# A nanobody against the helical face of an HPt domain

A methionine lay on one helix of the binding site, with aliphatic side chains on one side of it and glutamates on the other. It belonged to the target, an HPt domain-containing protein from Planctomycetota. All structures and changes in binding described here came from computation, and none was measured.

Target sequence: MNAKSDMSKLSSEQRQRFASAIERVGDDEDILIVLAEMASEDAPVLMKKLEGEISNGFFDAAAQTAHALKGLLSTFETGEPVEGLQSLIDSARQGDEKETTQLFNSLKPELLNLVDLVSQLP

Starting nanobody: DVQLVESGGGLVQPGGSLRLSCAASGRTSSIFLEGWFRQAPGKEREFIGAISVASGKTYYALSEYGRFTISRDNSKNTLYLQMNSLRPEDTAVYYCAAAAWPPGDDANFEIYWGQGTLVTVSS

Backbone model:
Amino acid sequence: MNAKSDMSKLSSEQRQRFASAIERVGDDEDILIVLAEMASEDAPVLMKKLEGEISNGFFDAAAQTAHALKGLLSTFETGEPVEGLQSLIDSARQGDEKETTQLFNSLKPELLNLVDLVSQLP
Amino acid sequence: DVQLVESGGGLVQPGGSLRLSCAASGRTSSIFLEGWFRQAPGKEREFIGAISVASGKTYYALSEYGRFTISRDNSKNTLYLQMNSLRPEDTAVYYCAAAAWPPGDDANFEIYWGQGTLVTVSS
């Protein structure tokens, strides 16, 4: 608990949900808010690109896109669903079409939910 | 690793302008966001703004009401801060920072900081 001014722009629920992310940015909520706005804009683009790459069988490209998506979202979450993107990356690097598609389909709803939560940050 | 070197600080009269530069080297292809901060003596570090490397979109702290402009030359891996209509309260050490994707399979992004460049606004 920091003893400085409590001029938080985040709700109590948001601070609790993203406590680890706030620590990673040195307790500077303004930095987290900027990163959230950027992620809210870039993550949907990367998800569409990733989905298209998987559908078209471009698995080397899919691995790179999934890696970028993982990096972007790791600001806000180091567990699931972000952790699951590593399994997707590994599967895509191996060219495993069925496993890569299955992993993406299972991760997609959870990733979209995370992005929605991030987009609600002010 | 990423290395950041600021330059362009100095003494400037009130009302003047100054352009700061931040040259990035090392693992620069991993940088996805760069930004400017400042720290006046005895104060906490203050966020000025940031730019997305991929989109070029800029994000400014609300307190920076239009006097400062952030830009980036991606071919030179150089971040700029154009400061206009400078005031004595803008006197601070100005820092650039970069967020970079983790190397390999690491999930954590990394933030790198420059050494800072002093801007003094005074008659």
């Amino acid at each position: 608990m920091n003893a400085k001014s409590d001029m938080s722009k985040l709700s109590s629920e948001q601070r609790q949900r993203f406590a680890s992310a706030i620590e990673r940015v040195g307790d500077d909520e303004d930095i987290l808010i900027v990163l959230a706005e950027m992620a809210s804009e870039d993550a949907p683009v990367l998800m569409k690109k990733l989905e298209g790459e998987i559908s078209n069988g471009f698995f080397d490209a899919a691995a790179q896109t999934a890696h970028a998506l993982k990096g972007l979202l790791s600001t806000f979450e180091t567990g699931e669903p972000v952790e699951g993107l590593q399994s997707l990356i590994d599967s895509a690097r191996q060219g495993d079409e069925k496993e890569t598609t299955q992993l993406f389909n299972s991760l997609k709803p959870e990733l979209l939910n995370l992005v929605d939560l991030v987009s609600q940050l002010p | 690793d990423v290395q950041l070197v600021e330059s362009g600080g100095g003494l400037v009269q009130p009302g003047g302008s100054l352009r700061l530069s931040c040259a990035a080297s090392g693992r620069t292809s991993s940088i996805f966001l760069e930004g400017w901060f400042r720290q006046a003596p005895g104060k906490e570090r203050e966020f000025i703004g940031a730019i997305s490397v991929a989109s070029g979109k800029t994000y400014y702290a609300l307190s920076e009401y239009g006097r400062f402009t952030i830009s980036r030359d991606n071919s030179k891996n150089t971040l700029y801060l154009q400061m206009n209509s400078l005031r004595p309260e803008d006197t601070a050490v100005y820092y650039c920072a970069a967020a970079a994707w983790p190397p390999g399979d690491d999930a954590n992004f990394e933030i790198y900081w420059g050494q800072g460049t002093l801007v003094t606004v005074s008659s």

Residues are numbered sequentially along each chain, without an antibody scheme. Each variant was built on and compared with the reference, the best design up to that point.

## CDR3 and the CDR2 flank

The first variant put serine in place of Ala107 in the binder's CDR3, and was computed to be neutral. Alanine had made a backbone hydrogen bond to target Ser74, whereas serine only grazed target Arg24, Lys70 and Ser74. The added hydroxyl apparently found nothing useful to do, and the starting design remained the reference.

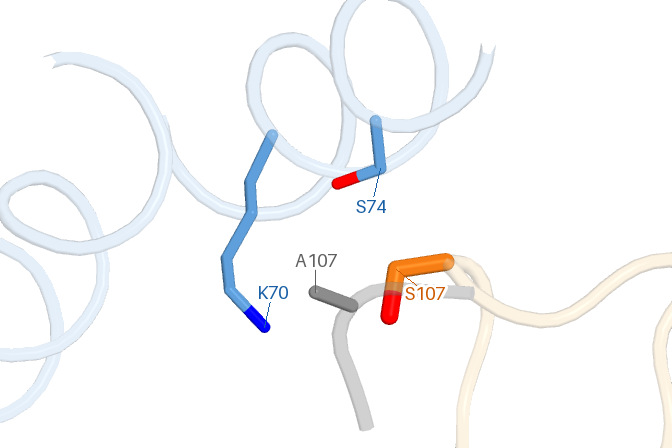
Serine (orange) in place of binder Ala107 (gray), with target Lys70 and Ser74 in blue. Each close-up shows one of several predicted models, with close polar atoms joined by dashes; the text follows the consensus of the predictions, so the two can differ.

Arginine in place of Tyr59 in CDR2, with serine in place of Asp105 and glycine in place of Ala107 in CDR3, was disfavored by the calculation. Tyr59 had rested on target Val34, Glu37 and Met38 and hydrogen-bonded to Glu41. Asp105 had formed a salt bridge with target Arg93 and a backbone hydrogen bond to Lys70, though it also lay near the like charge of Asp90. The variant could not be placed reliably on the target, and the cost could not be divided among its mutations.

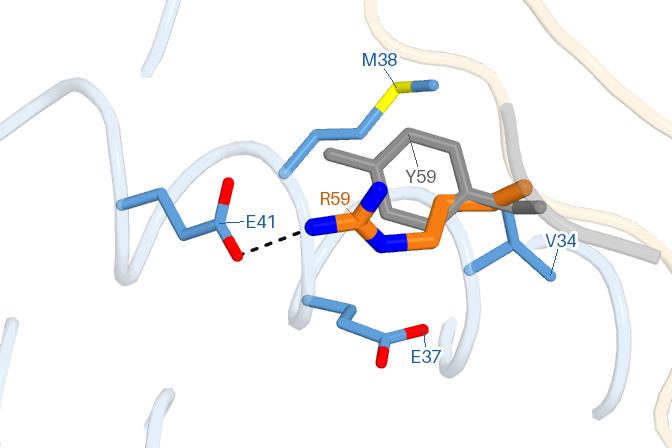
Arginine in place of binder Tyr59, with target Val34, Glu37, Met38 and Glu41.

Phenylalanine in place of binder Ala107 was computed to be favorable. The backbone bond to target Ser74 gave way to packing against His67, Lys70 and Gly71, and binder Asp105 gained a hydrogen bond to that histidine. A glycine leaves a shallow hollow on a helix, which a flat ring could plausibly cover where alanine and serine fell short. This variant became the reference.

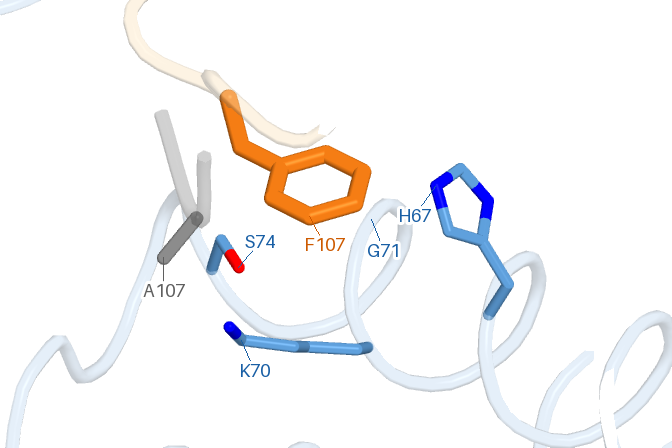
Phenylalanine in place of binder Ala107, with target His67, Lys70, Gly71 and Ser74.

The calculation strongly disfavored leucine in place of Trp101, also in CDR3. The indole had lain against target Gly71, and without it no dependable binding geometry emerged. Leucine may have been too small to cover that surface or to support the loop, so tryptophan stayed.

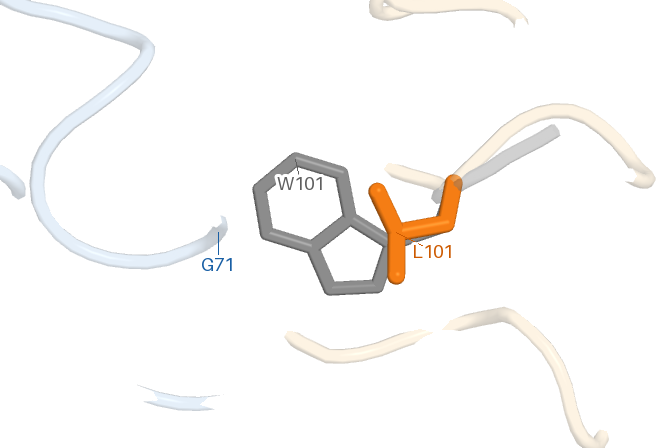
Leucine in place of binder Trp101, with the variant laid onto the earlier design's pose beside target Gly71.

## Around target Met38

Asparagine in place of Ser52 in CDR2 was favored by the calculation. Serine had scarcely reached target Met38, while the longer asparagine packed against it. That closer fit probably outweighed the loss of a hydrogen bond between binder Asp105 and target Gln86. Asn52 joined Phe107 in the reference.

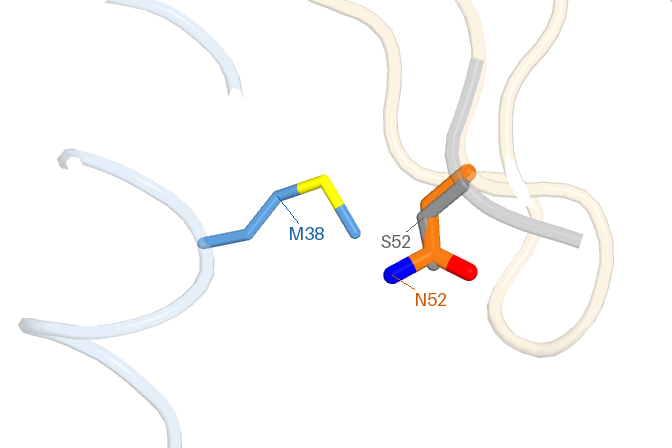
Asparagine in place of binder Ser52, with target Met38.

Phenylalanine in place of binder Tyr59 was computed to be unfavorable. The ring still covered target Val34, Glu37 and Met38, but the hydrogen bond to Glu41 went with the hydroxyl. This clean comparison suggested why tyrosine suited the boundary between nonpolar and acidic surface: it could pack on one while donating a hydrogen bond to the other.

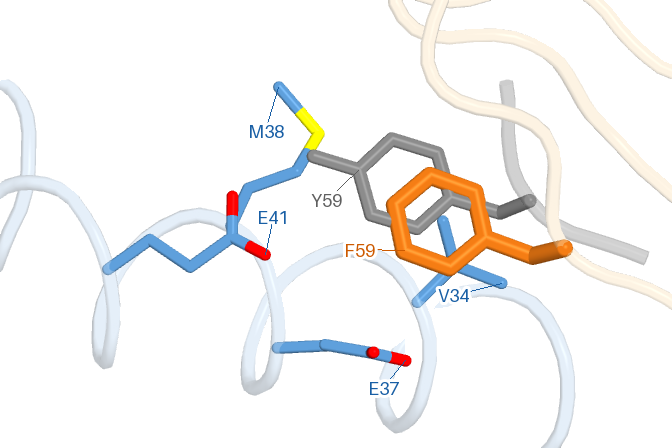
Phenylalanine in place of binder Tyr59, with target Val34, Glu37, Met38 and Glu41.

## The aliphatic patch and the helix bearing target His67

A variant with phenylalanine in place of Leu33 in CDR1, and leucine in place of both binder Asn52 and Phe107, was strongly disfavored. Leu33 had contacted target Val34, Leu35 and Met38, and Phe33 kept the valine and leucine but missed the methionine. Leu52 still met target Met38. Leu107 held on to target Lys70 and made a backbone hydrogen bond to Ser74, but no longer covered His67 or Gly71. Binder Asp105 also lost its bond to target His67, and binder Phe32 its packing on target Leu35. With all three loops altered, no single mutation could be blamed.

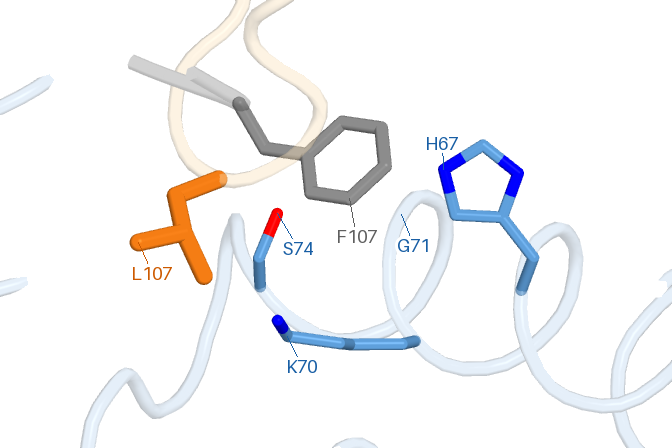
Leucine in place of binder Phe107, with target His67, Lys70, Gly71 and Ser74.

On its own, serine in place of binder Asp105 was computed to be highly unfavorable. Aspartate had hydrogen-bonded to target His67, while serine made no lasting contact. A backbone bond from binder Phe107 to target Ser74 and packing of binder Trp113 on target Ile31 did not compensate. The reach and charge of the carboxylate probably mattered beside the imidazole, and the reference kept it.

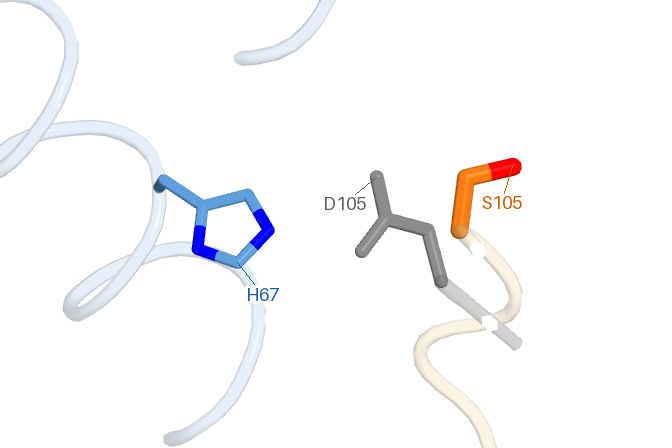
Serine in place of binder Asp105, with target His67.

Phenylalanine in place of binder Leu33, combined with leucine in place of Pro102 and arginine in place of Asn108 in CDR3, was computed to be favorable. Here the ring kept target Val34, Leu35 and Met38 and extended to Ile31, although binder Phe32 and Phe109 both came away from Leu35. Binder position 102 had no persistent target contact before or after, and position 108 lost only a glancing one with target Arg24.

Broader coverage of the aliphatic patch was a plausible explanation. However, Phe33 had also appeared in a disfavored combination and was never tested alone, and the other mutations could have acted through the shape of CDR3. All three were carried into the new reference.

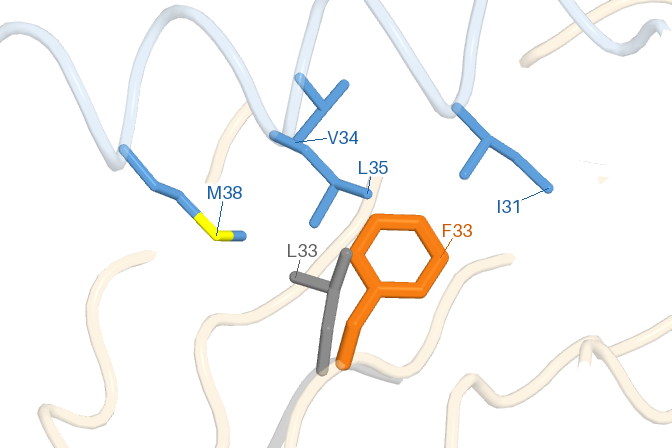
Phenylalanine in place of binder Leu33, with target Ile31, Val34, Leu35 and Met38.

## CDR3 near target Thr75

Leucine in place of both binder Asp105 and Phe107, together with tyrosine in place of Phe109, was heavily disfavored by the calculation. Leu105 lost the hydrogen bond and packing with target His67, while Leu107 touched the same residues as the ring before it. Tyr109 hydrogen-bonded to target Thr75 and stayed against it, but gave up Arg24 and Val25. The loss at position 105 echoed the serine variant, though any of these mutations could have contributed.

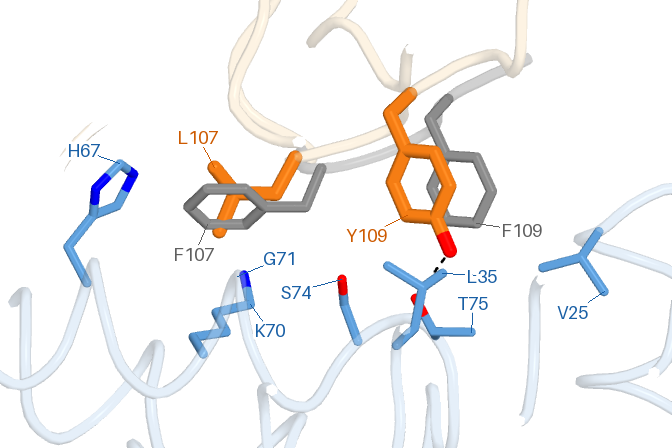
Leucine in place of binder Phe107 and tyrosine in place of Phe109, with target Val25, Leu35, His67, Lys70, Gly71, Ser74 and Thr75.

Glutamate in place of binder Phe109 was computed to be very unfavorable. The ring had nestled among target Arg24, Val25 and Thr75, and glutamate merely brushed them, forming no salt bridge with the arginine. Despite the nearby positive charge, this spot seemed to call for nonpolar bulk.

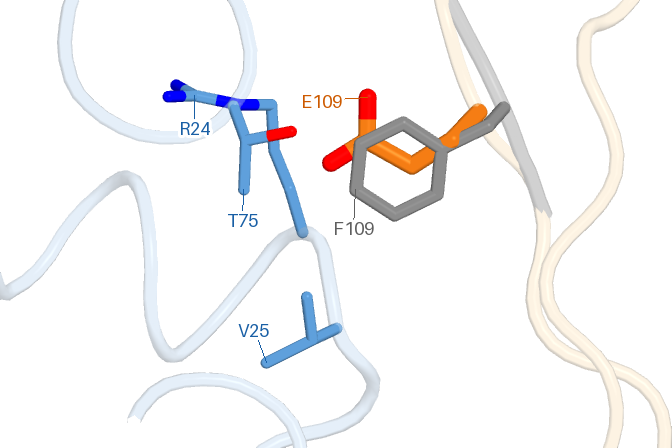
Glutamate in place of binder Phe109, with target Arg24, Val25 and Thr75.

## Aromatic side chains across the loops

Methionine in place of binder Phe32, glycine in place of Tyr59 and tyrosine in place of Asp105 were together strongly disfavored. Phe32 had only skimmed target Leu35 in the reference, but Tyr59 and Asp105 had supplied packing and the hydrogen bonds to target Glu41 and His67, respectively. No trustworthy pose was obtained, so the loss of those interactions was only a likely explanation, in line with the single mutations at both positions.

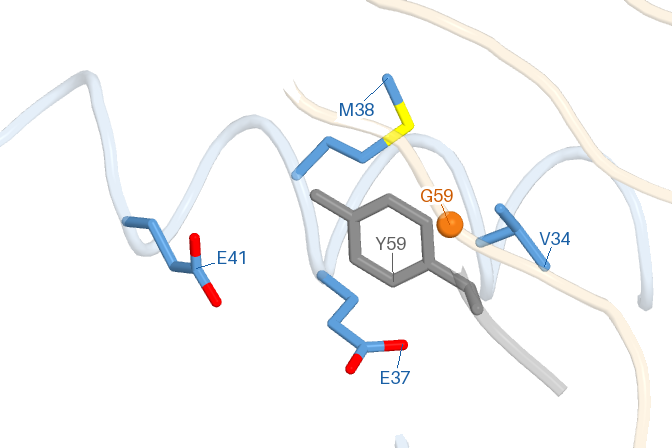
Glycine in place of binder Tyr59, with target Val34, Glu37, Met38 and Glu41.

With proline in place of binder Trp101, the computed change was highly unfavorable. Tryptophan made only marginal contact with target Gly71 in this reference, and losing that hardly explained so large an effect. Other contacts shifted, however: binder Asp105 lost its hydrogen bond to target His67, and binder Asp106 moved against the histidine. Taken with the leucine result, this suggested that the indole helped to organize CDR3, although proline could also have distorted the backbone.

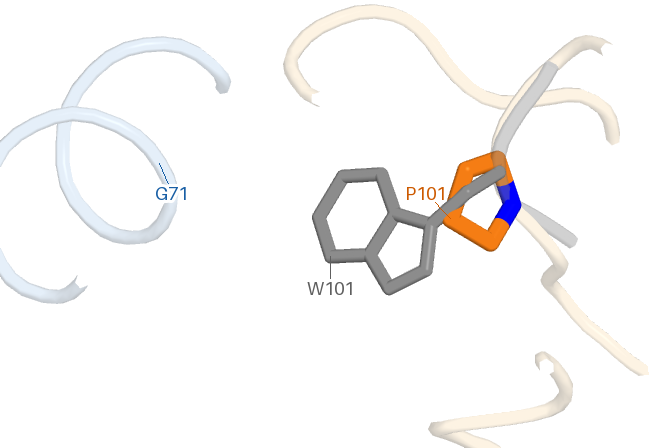
Proline in place of binder Trp101, with target Gly71.

The calculation heavily disfavored a variant with aspartate in place of Ile51 in CDR2, tyrosine in place of binder Trp101 and valine in place of Phe109. Positions 51 and 101 lost their faint contacts with target Met38 and Gly71, respectively, and the short valine hardly reached target Arg24 and Thr75. Binder Phe47 also slipped off target Asp30, and binder Tyr59 off target Val34. The disturbance was widespread and could not be traced to one mutation.

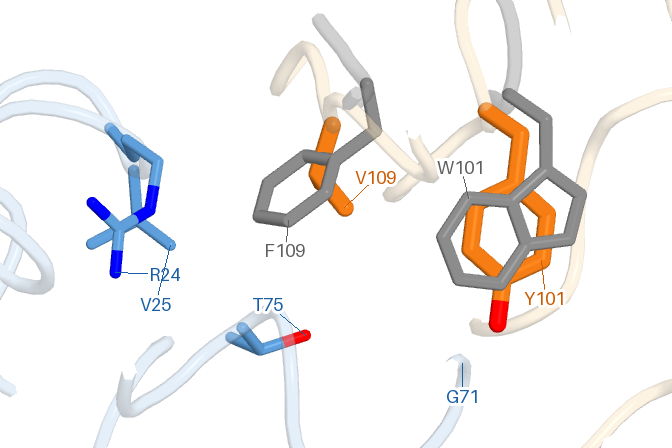
Valine in place of binder Phe109 and tyrosine in place of Trp101, with target Arg24, Val25, Gly71 and Thr75.

## Target Met38 and the charged edges

Valine in place of binder Asn52 was computed to be strongly unfavorable. Both side chains packed against target Met38, so the contacts did not explain the difference. Valine's branching near the backbone, or the loss of the amide, may have unsettled CDR2. Greater hydrophobicity beside a methionine was evidently not enough.

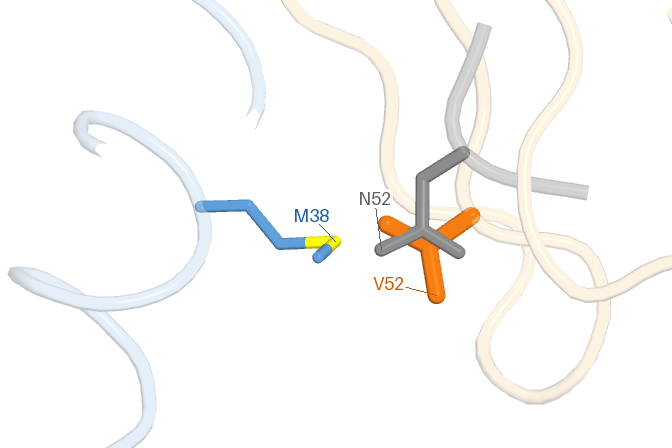
Valine in place of binder Asn52, with target Met38.

Arginine in place of binder Phe107 was disfavored by a wide margin. It formed a salt bridge with target Glu83, but abandoned the packing on His67, Lys70 and Gly71 and brought a positive charge close to that lysine. Across the interface, binder Lys57 and Tyr59 picked up target Asp42, while the tyrosine left target Val34 and Glu37. The new polar contacts apparently could not repay the lost ring and the likely repulsion.

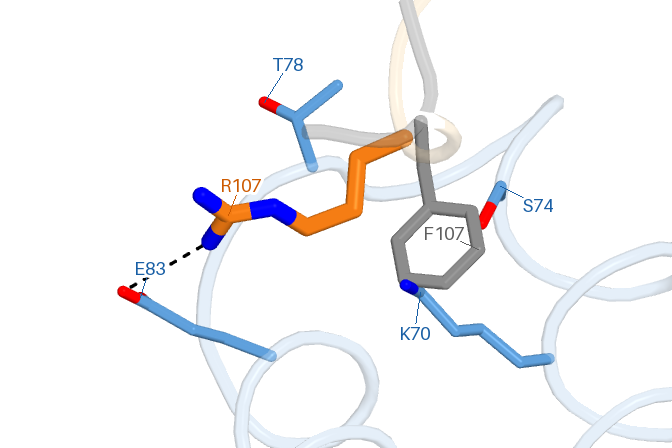
Arginine in place of binder Phe107, with the old binder laid onto the new pose beside target Lys70, Ser74, Thr78 and Glu83.

Threonine in place of Lys57 in CDR2 was computed to be unfavorable. Lysine had lain along target Glu41 and formed a salt bridge with it, whereas the short, neutral threonine only just reached it. Binder Tyr59 gained packing on that glutamate, seemingly too little to replace the charge pair, and the reference stood.

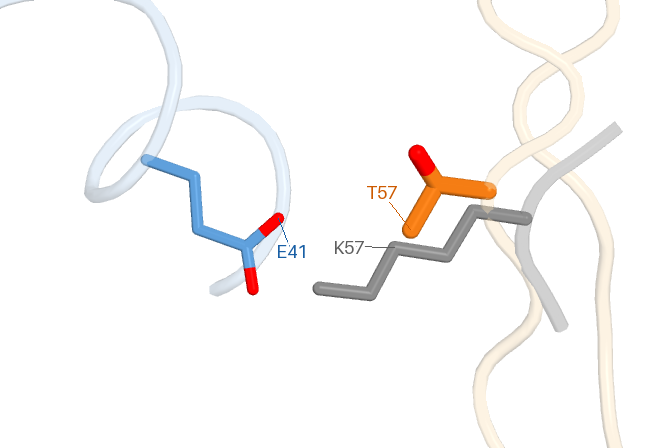
Threonine in place of binder Lys57, with target Glu41.

## The whole interface

The best design overall carried Phe33, Asn52, Leu102, Phe107 and Arg108. It was computed to be far more favorable than the start, and its interface was predicted with confidence.

Final nanobody: DVQLVESGGGLVQPGGSLRLSCAASGRTSSIFFEGWFRQAPGKEREFIGAINVASGKTYYALSEYGRFTISRDNSKNTLYLQMNSLRPEDTAVYYCAAAAWLPGDDFRFEIYWGQGTLVTVSS

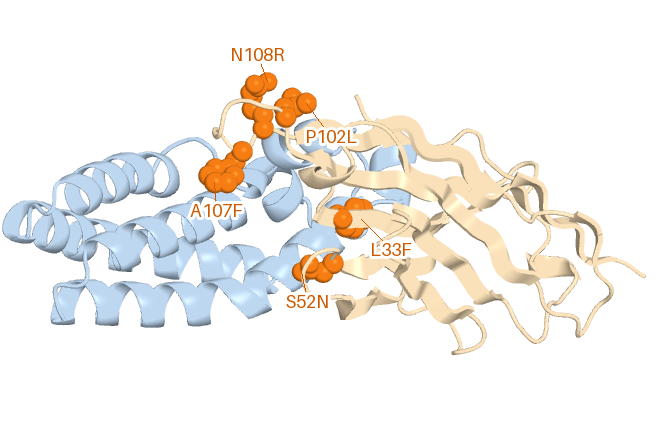
The final complex, with the target in pale blue, the binder in pale orange and the side chains that differ from the start as orange spheres.

The predictions favored a binder that covered the target's Ile31, Val34, Leu35 and Met38 with nonpolar side chains. Binder Phe33 spanned this patch, helped by Phe37 and Phe47 of the framework and Ile111 of CDR3, while framework Arg45 paired with target Asp28. None of these was tested in isolation. In CDR2, the predictions preferred asparagine at 52 against target Met38, with a lysine at 57 and a tyrosine at 59 to engage target Glu41.

In CDR3, they favored phenylalanine at 107 over target His67, Lys70 and Gly71, and another at 109 against target Arg24, Val25 and Thr75. They also favored aspartate at 105 as a partner for target His67, and tryptophan at 101 despite its slight direct contact. The mutations to avoid, by these predictions, were those that put a charge in place of either CDR3 phenylalanine, replaced the tryptophan, set valine at 52, or removed a polar partner of target Glu41 or His67.